# Fitting an antibody to the sheet of a bacterial ATPase domain

A protein surface that mixes nonpolar patches with charges of both signs poses a chemical problem: a binder must cover it while compensating the polar groups that lose their water. The site studied here, on a histidine kinase/HSP90-like ATPase domain-containing protein from Micrococcaceae, spread such a mixture over strands, loops and a helix. All structures and outcomes below were computed, and none was tested experimentally.

Target sequence: MSSQFGLRAAAVPESLELIHELLEEVWVGEPGIEPMDRIRFETALIEVASNIIEHSQPASTDPVRFVLAVECEPERLYAEFTDNARPAGIDLGAAELPDDMSGSGRGLALAKVALDQFSYAKEDKGNRWTLLCRRKSAATATR

Starting antibody Fv: VH: QVQLVQSGAEVKKPGASVKVSCKAFGYTFTGYLIHWVRQAPGQGLEWVGWIDPEDGDTNYAQKFQGRVTMTRDTSISTAYMELSRLRSDDTAVYYCAREDPRMIAFDIWGQGTMVTVSS VL: DIQMTQSPSSVSASVGDRVTIACRASESIGGFLNWYQQRPGKAPQLLIYARSKLQSGVPSRFSGSGSGTDFTLTINSLQPEDFATYYCQQGHLHGSTFGGGTKLEIK

In silico complex, binder last:
Amino acid sequence: MSSQFGLRAAAVPESLELIHELLEEVWVGEPGIEPMDRIRFETALIEVASNIIEHSQPASTDPVRFVLAVECEPERLYAEFTDNARPAGIDLGAAELPDDMSGSGRGLALAKVALDQFSYAKEDKGNRWTLLCRRKSAATATR
Amino acid sequence: QVQLVQSGAEVKKPGASVKVSCKAFGYTFTGYLIHWVRQAPGQGLEWVGWIDPEDGDTNYAQKFQGRVTMTRDTSISTAYMELSRLRSDDTAVYYCAREDPRMIAFDIWGQGTMVTVSS
Amino acid sequence: DIQMTQSPSSVSASVGDRVTIACRASESIGGFLNWYQQRPGKAPQLLIYARSKLQSGVPSRFSGSGSGTDFTLTINSLQPEDFATYYCQQGHLHGSTFGGGTKLEIK
Repeated sequence: MSSQFGLRAAAVPESLELIHELLEEVWVGEPGIEPMDRIRFETALIEVASNIIEHSQPASTDPVRFVLAVECEPERLYAEFTDNARPAGIDLGAAELPDDMSGSGRGLALAKVALDQFSYAKEDKGNRWTLLCRRKSAATATR
Repeated sequence: QVQLVQSGAEVKKPGASVKVSCKAFGYTFTGYLIHWVRQAPGQGLEWVGWIDPEDGDTNYAQKFQGRVTMTRDTSISTAYMELSRLRSDDTAVYYCAREDPRMIAFDIWGQGTMVTVSS
Repeated sequence: DIQMTQSPSSVSASVGDRVTIACRASESIGGFLNWYQQRPGKAPQLLIYARSKLQSGVPSRFSGSGSGTDFTLTINSLQPEDFATYYCQQGHLHGSTFGGGTKLEIK
């Protein structure tokens, strides 16, 4: 069974630090993840979270919130964001992606380049974002 | 040391309202959602809703929408749940519980408050 | 709304037995399924979070597993203190739902 980590947070800039803290816990629990894989994965998670924080529209009187799930497996890093916002209206296959993340620039385009798989789905009550990095080192499969 | 302490039992008549308090000790109150869960005698657990003590935001189960109001007072680290237009099937123990945002689970529970609705 | 169905509603077992309790969600809920133990007259206590992670202080004879819609709680080598009611619960962004509970009684 994979190692699973979770975070429920409001879609506010302060929640980015909570994502960094969650990832530190992942790195401590799986020391064999290559540094470049950590950088790619973290970059992607922060860009997607920043997109949710900056661009999501509330579907109701409730503020936008998200749940982040992270699964660490011997061969891959997997993450899923789900939120309660209106549909984001995003086509990740489009030639031009939204270009905005507070303080960093090219947002979802940077996430797409950093990931091996990146998808978006509209759901009945919100949005789902799926992020996957394949790990470069098979030698770390034992720990 | 980390605990949630609730107000005492209440006896109410149908049509009245009840307000239950939940005081937090030993942790940063505004850092954790507070959920309310009730349990009718001999029955299972039923989720009522949550409040975020940081900003006062709430989310209520559909069954209680329009009858429940959750509030908090951050100066005394206390959450409140008020249920209006009470009826006999609202008789239950009402729990508050803290949600740890990393576990996404209720790791600390109050002792419960019995609310009895009878004529 | 997501419905959580627990089975069985009650189980009679002896000390030392292996007991398995099932929880089914009406739709896929991912990995944020929790299990609580409630002793008579007491508040529930967290046993397992994130499908399979043990809360601090929970004995290793407890384990959780499953995925998608089907989840299980297993108690190996049942002890006298394990006779209680067990609830599954999904903690999703849109609210929370508990299973109906499984009462574990001494045979």

HC and LC mark residues of the binder's heavy and light chains, and unmarked residues belong to the target. Numbering is sequential along each chain. Each mutant was compared with the template, the best design up to that point.

## The strand face and its arginines

In the HC Asp57Glu/LC Phe32Ile mutant, predicted binding was stronger than in the starting design. The longer HC glutamate kept the salt bridge to Arg65 and shifted its packing from Pro63 to Asp62, still near that like charge. LC Ile32 lay against Gly6 and Ala69, as the ring had, but exchanged Val67 for Gln4. HC Ile104 reached Val67, and the LC Leu33 backbone hydrogen-bonded to Gln4. A smaller side chain may have let the light chain settle closer, although neither substitution was tested alone. Both were carried forward.

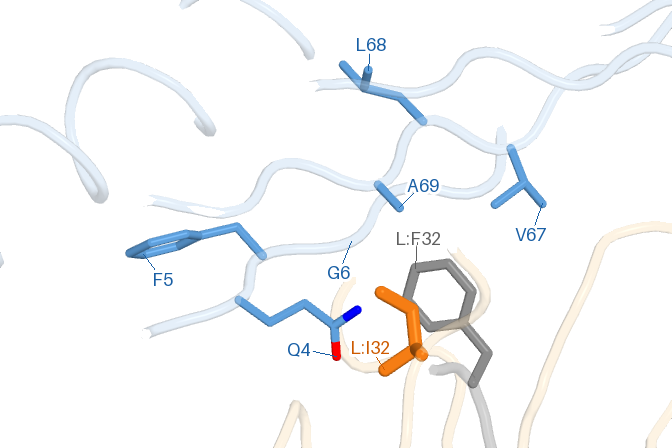
LC Phe32Ile, with the old side chain gray, the new one orange, and target residues including Gln4, Gly6, Val67 and Ala69 blue. Here and below, any dashes link polar atoms that lie close in one sampled model; the description keeps to bonds found in a majority of the models.

The HC Ile104Leu mutant was predicted to associate about as readily as the template. In CDR-H3, leucine covered Gly6, Leu7 and Val67 as isoleucine had, and also touched Arg8. This patch seemed indifferent to where the side chain branched, and the template was retained.

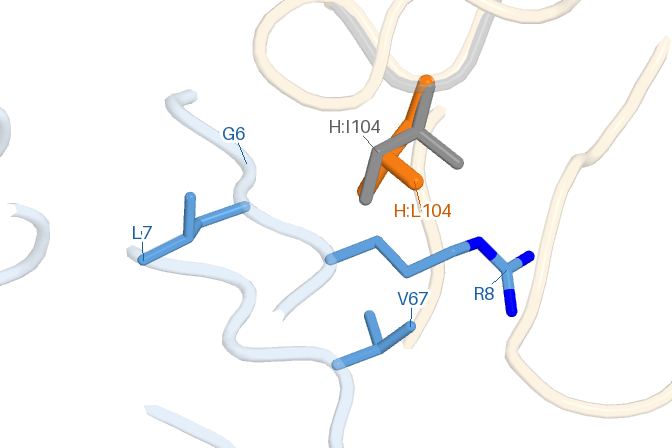
HC Ile104Leu beside target Gly6, Leu7, Arg8 and Val67.

Carrying HC Leu33Asp, the binder formed a weaker modelled interaction than the template. The CDR-H1 leucine had rested on Arg8, whereas aspartate formed salt bridges with Arg8 and Arg65. However, HC Asp55 and HC Glu57 lost their own bridges to Arg65. The new acid probably competed with existing partners while sacrificing nonpolar packing, and it was not kept.

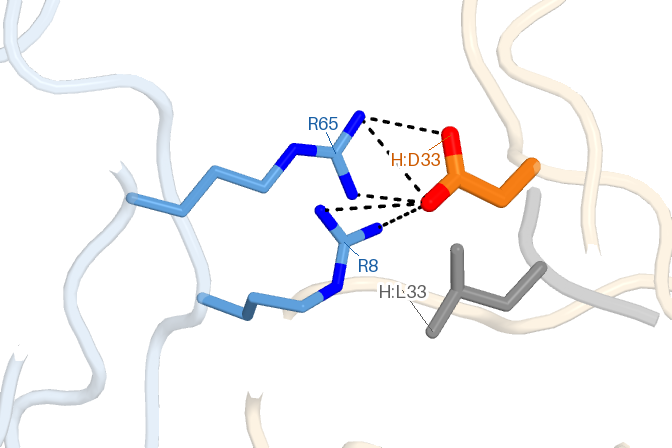
HC Leu33Asp with target Arg8 and Arg65.

## The heavy-chain loops and the helix

HC Asp52Gln/HC Arg102Ile sharply lowered predicted binding. In the template, HC Asp52 of CDR-H2 paired with Arg65, while HC Arg102 of CDR-H3 lay against Leu22 and paired with Glu25 on the helix. The mutant could not be placed reliably, so its contacts were unknown. Removing charges matched to the target was a plausible cause, but the blame could not be divided. The template stood.

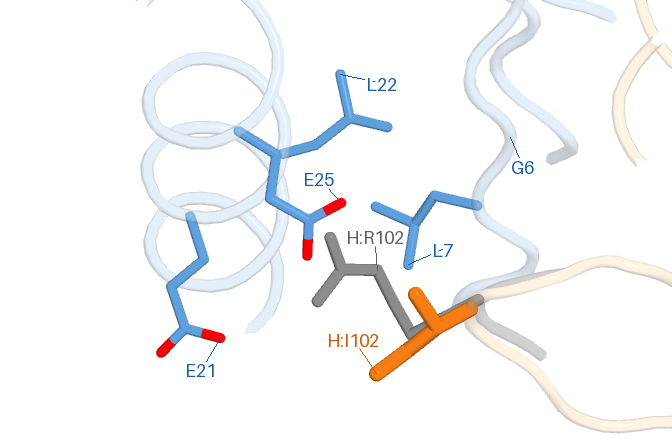
HC Arg102Ile, overlaid on the earlier design's pose, near target Glu21, Leu22 and Glu25.

## The light-chain loops and their neighbors

Applied to the template, LC Ser52Glu/LC Leu93Phe was predicted to be highly detrimental. LC position 52 only grazed the target's N-terminal segment before and after. In CDR-L3, LC Leu93 had nestled against Arg65, Phe66, Val67, Thr82, Asp83 and Asn84, with a backbone hydrogen bond to Arg8. Phenylalanine retained only Thr82. The loop appeared to have lost its seating, though this pairing could not show that the ring was responsible. The mutant was discarded.

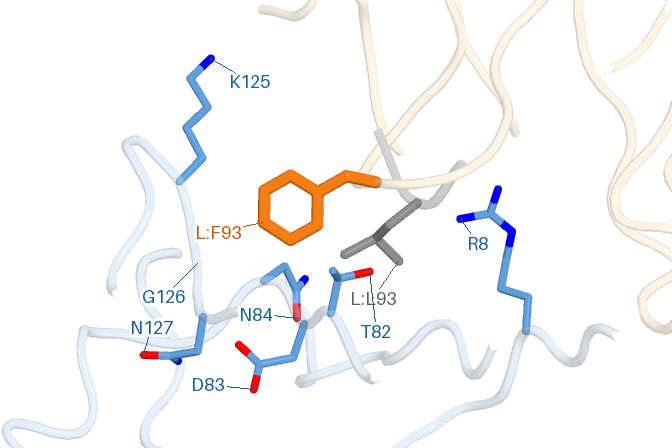
LC Leu93Phe with target residues including Arg8, Thr82, Asn84 and Lys125.

In the LC Ser52Arg mutant, computed binding was about as strong as in the template. Where the CDR-L2 serine had skimmed Ser2 and Ser3, arginine hydrogen-bonded to the Ser2 backbone and formed a salt bridge with Glu30. Such peripheral contacts may only just repay the cost of shedding water and immobilizing a long side chain. Serine stayed.

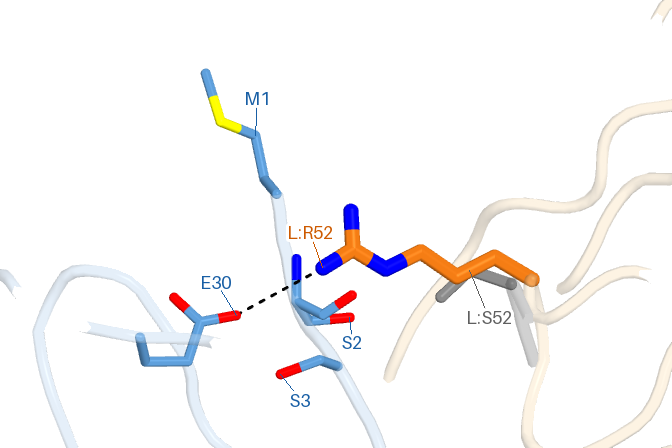
LC Ser52Arg near target Met1, Ser2, Ser3 and Glu30.

The HC Asp55Met/HC Pro101Leu/LC Arg51His mutant was expected to associate far less readily than the template. Methionine gave up the salt bridge to Arg65 and found no lasting partner. HC Leu101 preserved the backbone hydrogen bond with Arg8 and added packing there. LC Arg51 had bonded to Ser2, lain against Gln4 and paired with Glu71, but histidine offered only a hydrogen bond to Gln4. The lost charge pairs were the likeliest explanation, and none of these substitutions was kept.

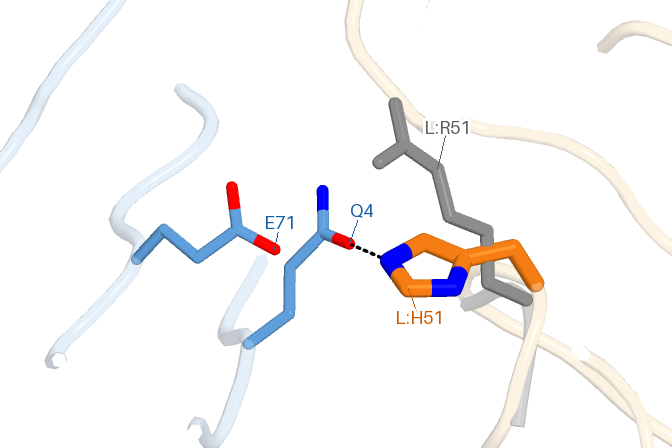
LC Arg51His near target Gln4 and Glu71, with the old binder overlaid on the new pose.

With LC Ser28Glu/LC Ile29His/LC Ala50Tyr, the modelled interaction was much weaker than the template's. In CDR-L1, position 28 lost its backbone hydrogen bond to Arg128, and position 29 its faint contact with Glu80 and Arg128. LC Tyr50 reached beyond alanine's partner, Gln4, to Phe5 and Gly6 and bonded to the Gly6 backbone, while LC Ile32 lost Gly6. The bulky ring may have displaced a neighbor, or the altered CDR-L1 may have fitted poorly. The template was unchanged.

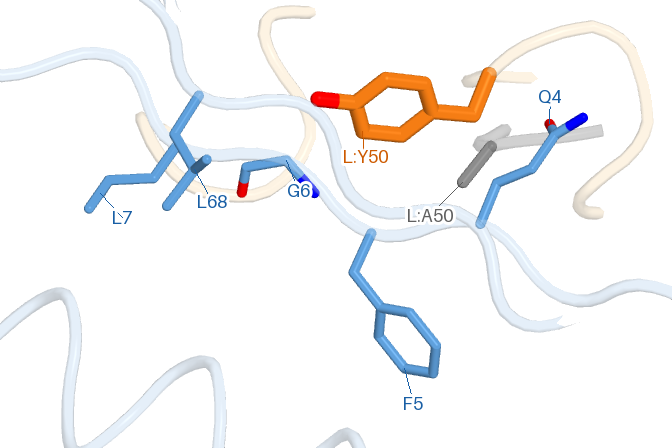
LC Ala50Tyr beside target Gln4, Phe5, Gly6, Leu7 and Leu68.

## Across the helix and the sheet

HC Arg102Leu/LC Gly31Gln greatly reduced predicted binding. The arginine had engaged Leu22 and Glu25, and the glycine backbone had bonded to Gln4. No dependable arrangement emerged for the mutant, which was dropped. Leucine could not have replaced the salt bridge, and glutamine might have crowded a close backbone approach.

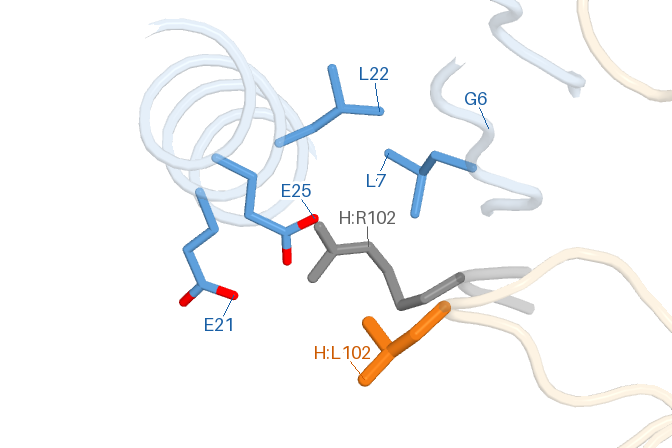
HC Arg102Leu, placed on the earlier design's pose, near target Glu21, Leu22 and Glu25.

The combination HC Asp52Glu/HC Ile104Leu/LC Leu93Phe was predicted to benefit binding. HC Glu52 kept the salt bridge to Arg65 and added packing against it, while HC Glu54 took over a bridge from HC Glu57, which now bonded to Asn84. HC Leu104 exchanged Val67 for Arg8. This time LC Phe93 preserved all of leucine's contacts, suggesting that its earlier poor fit depended on context. Better enclosure of Arg65 or a broader nonpolar surface could have helped, but no substitution earned sole credit. This mutant became the template.

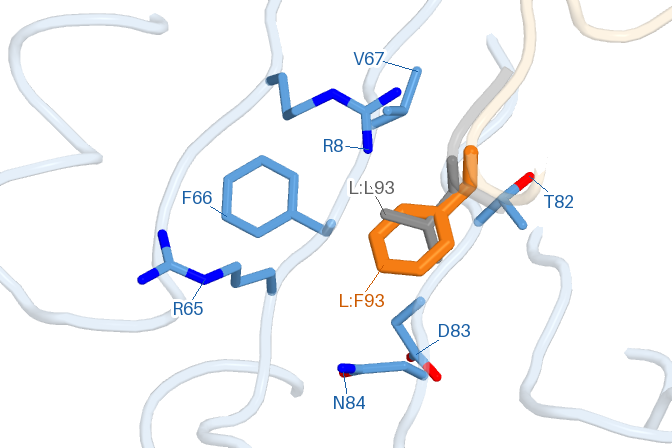
LC Leu93Phe among target Arg8, Arg65, Phe66, Val67, Thr82, Asp83 and Asn84.

In the HC Arg102Gly mutant, predicted binding was far weaker than in the template. Arginine had paired with Glu21 and Glu25, and without it no trustworthy complex was obtained. This lone substitution isolated the position's importance. The charge probably anchored CDR-H3 to the helix, although glycine could also have loosened the loop. Arginine was retained.

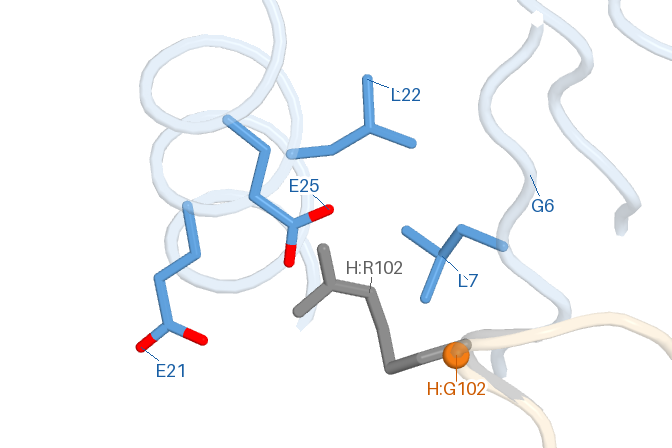
HC Arg102Gly, superimposed on the earlier design's pose, near target Glu21, Leu22 and Glu25.

## The rim beside CDR-L1

The LC Ile29Arg mutant was predicted to associate more readily than the template. Isoleucine had hardly reached Glu71 and Glu80, whereas arginine formed a salt bridge with Glu123. LC His94 also gained a hydrogen bond to the Lys125 backbone. A long cation apparently suited this acidic rim despite the nearby Arg128, and it was carried forward.

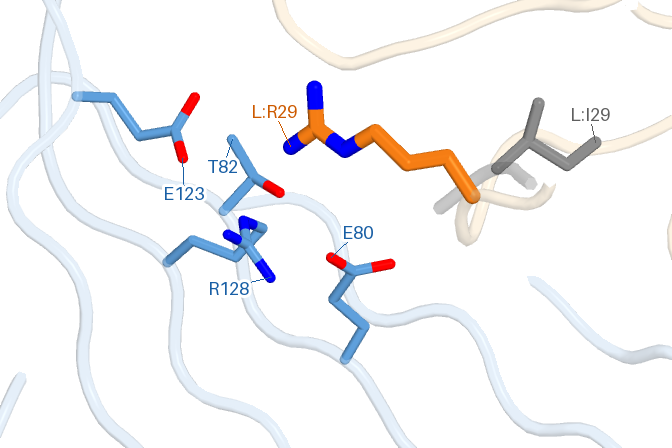
LC Ile29Arg with target Glu80, Thr82, Glu123 and Arg128.

## The surface under CDR-H3

Bearing HC Glu99Gln/HC Arg102Trp, the binder formed a far weaker computed interaction than the template. The original residues had paired with Arg8 and Glu21, respectively, and both replacements were neutral. Because the mutant's placement was uncertain, lost charge complementarity remained an inference. Neither substitution was adopted.

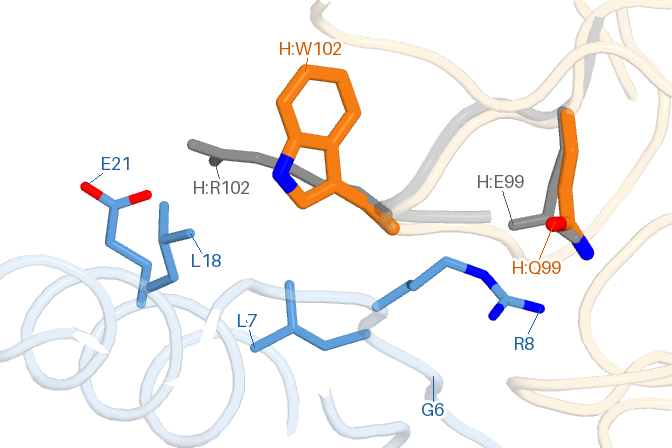
HC Glu99Gln/HC Arg102Trp, overlaid on the earlier design's pose, near target Arg8, Leu18 and Glu21.

HC Leu104Val kept predicted binding roughly steady. The shorter valine held Gly6 and Leu7 but no longer reached Arg8 or Val67, suggesting that those outer contacts added little. Leucine stayed in the template.

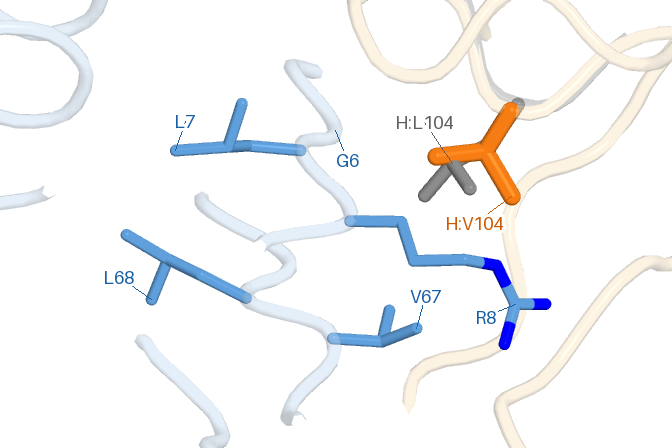
HC Leu104Val beside target Gly6, Leu7, Arg8, Val67 and Leu68.

## The whole interface

The best design carried HC Asp52Glu/HC Asp57Glu/HC Ile104Leu and LC Ile29Arg/LC Phe32Ile/LC Leu93Phe. Its interface was modelled with confidence, and its predicted binding far exceeded that of the start.

Final sequence: VH: QVQLVQSGAEVKKPGASVKVSCKAFGYTFTGYLIHWVRQAPGQGLEWVGWIEPEDGETNYAQKFQGRVTMTRDTSISTAYMELSRLRSDDTAVYYCAREDPRMLAFDIWGQGTMVTVSS VL: DIQMTQSPSSVSASVGDRVTIACRASESRGGILNWYQQRPGKAPQLLIYARSKLQSGVPSRFSGSGSGTDFTLTINSLQPEDFATYYCQQGHFHGSTFGGGTKLEIK

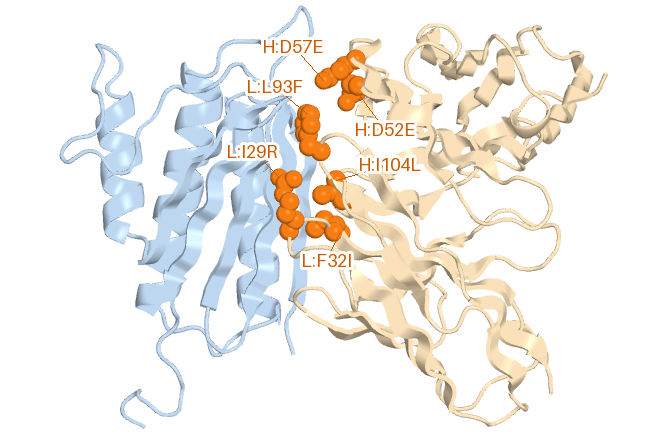
The final complex, with the target pale blue, the binder pale orange and side chains that differ from the start as orange spheres.

The predictions favored charges matched to each part of the site: CDR-H2 acids around Arg65, HC Glu99 at Arg8, and arginines at HC 102, LC 51 and LC 29 facing the helix glutamates, Glu71 and Glu123, respectively. Of these, only HC 102 and LC 29 were tested in isolation.

Between the charges, the favored designs placed nonpolar side chains on the strands: leucine at HC 33, isoleucine at LC 32, and leucine or, in a suitable context, phenylalanine at LC 93. HC 104 accepted isoleucine, leucine or valine. Backbone hydrogen bonds to Gln4 and Arg8 completed the fit.

The predictions argued against replacing HC Arg102, adding a competing acid at HC 33, and combinations that stripped established charge pairs. New contacts alone did not promise stronger predicted binding, especially when existing ones were lost in exchange.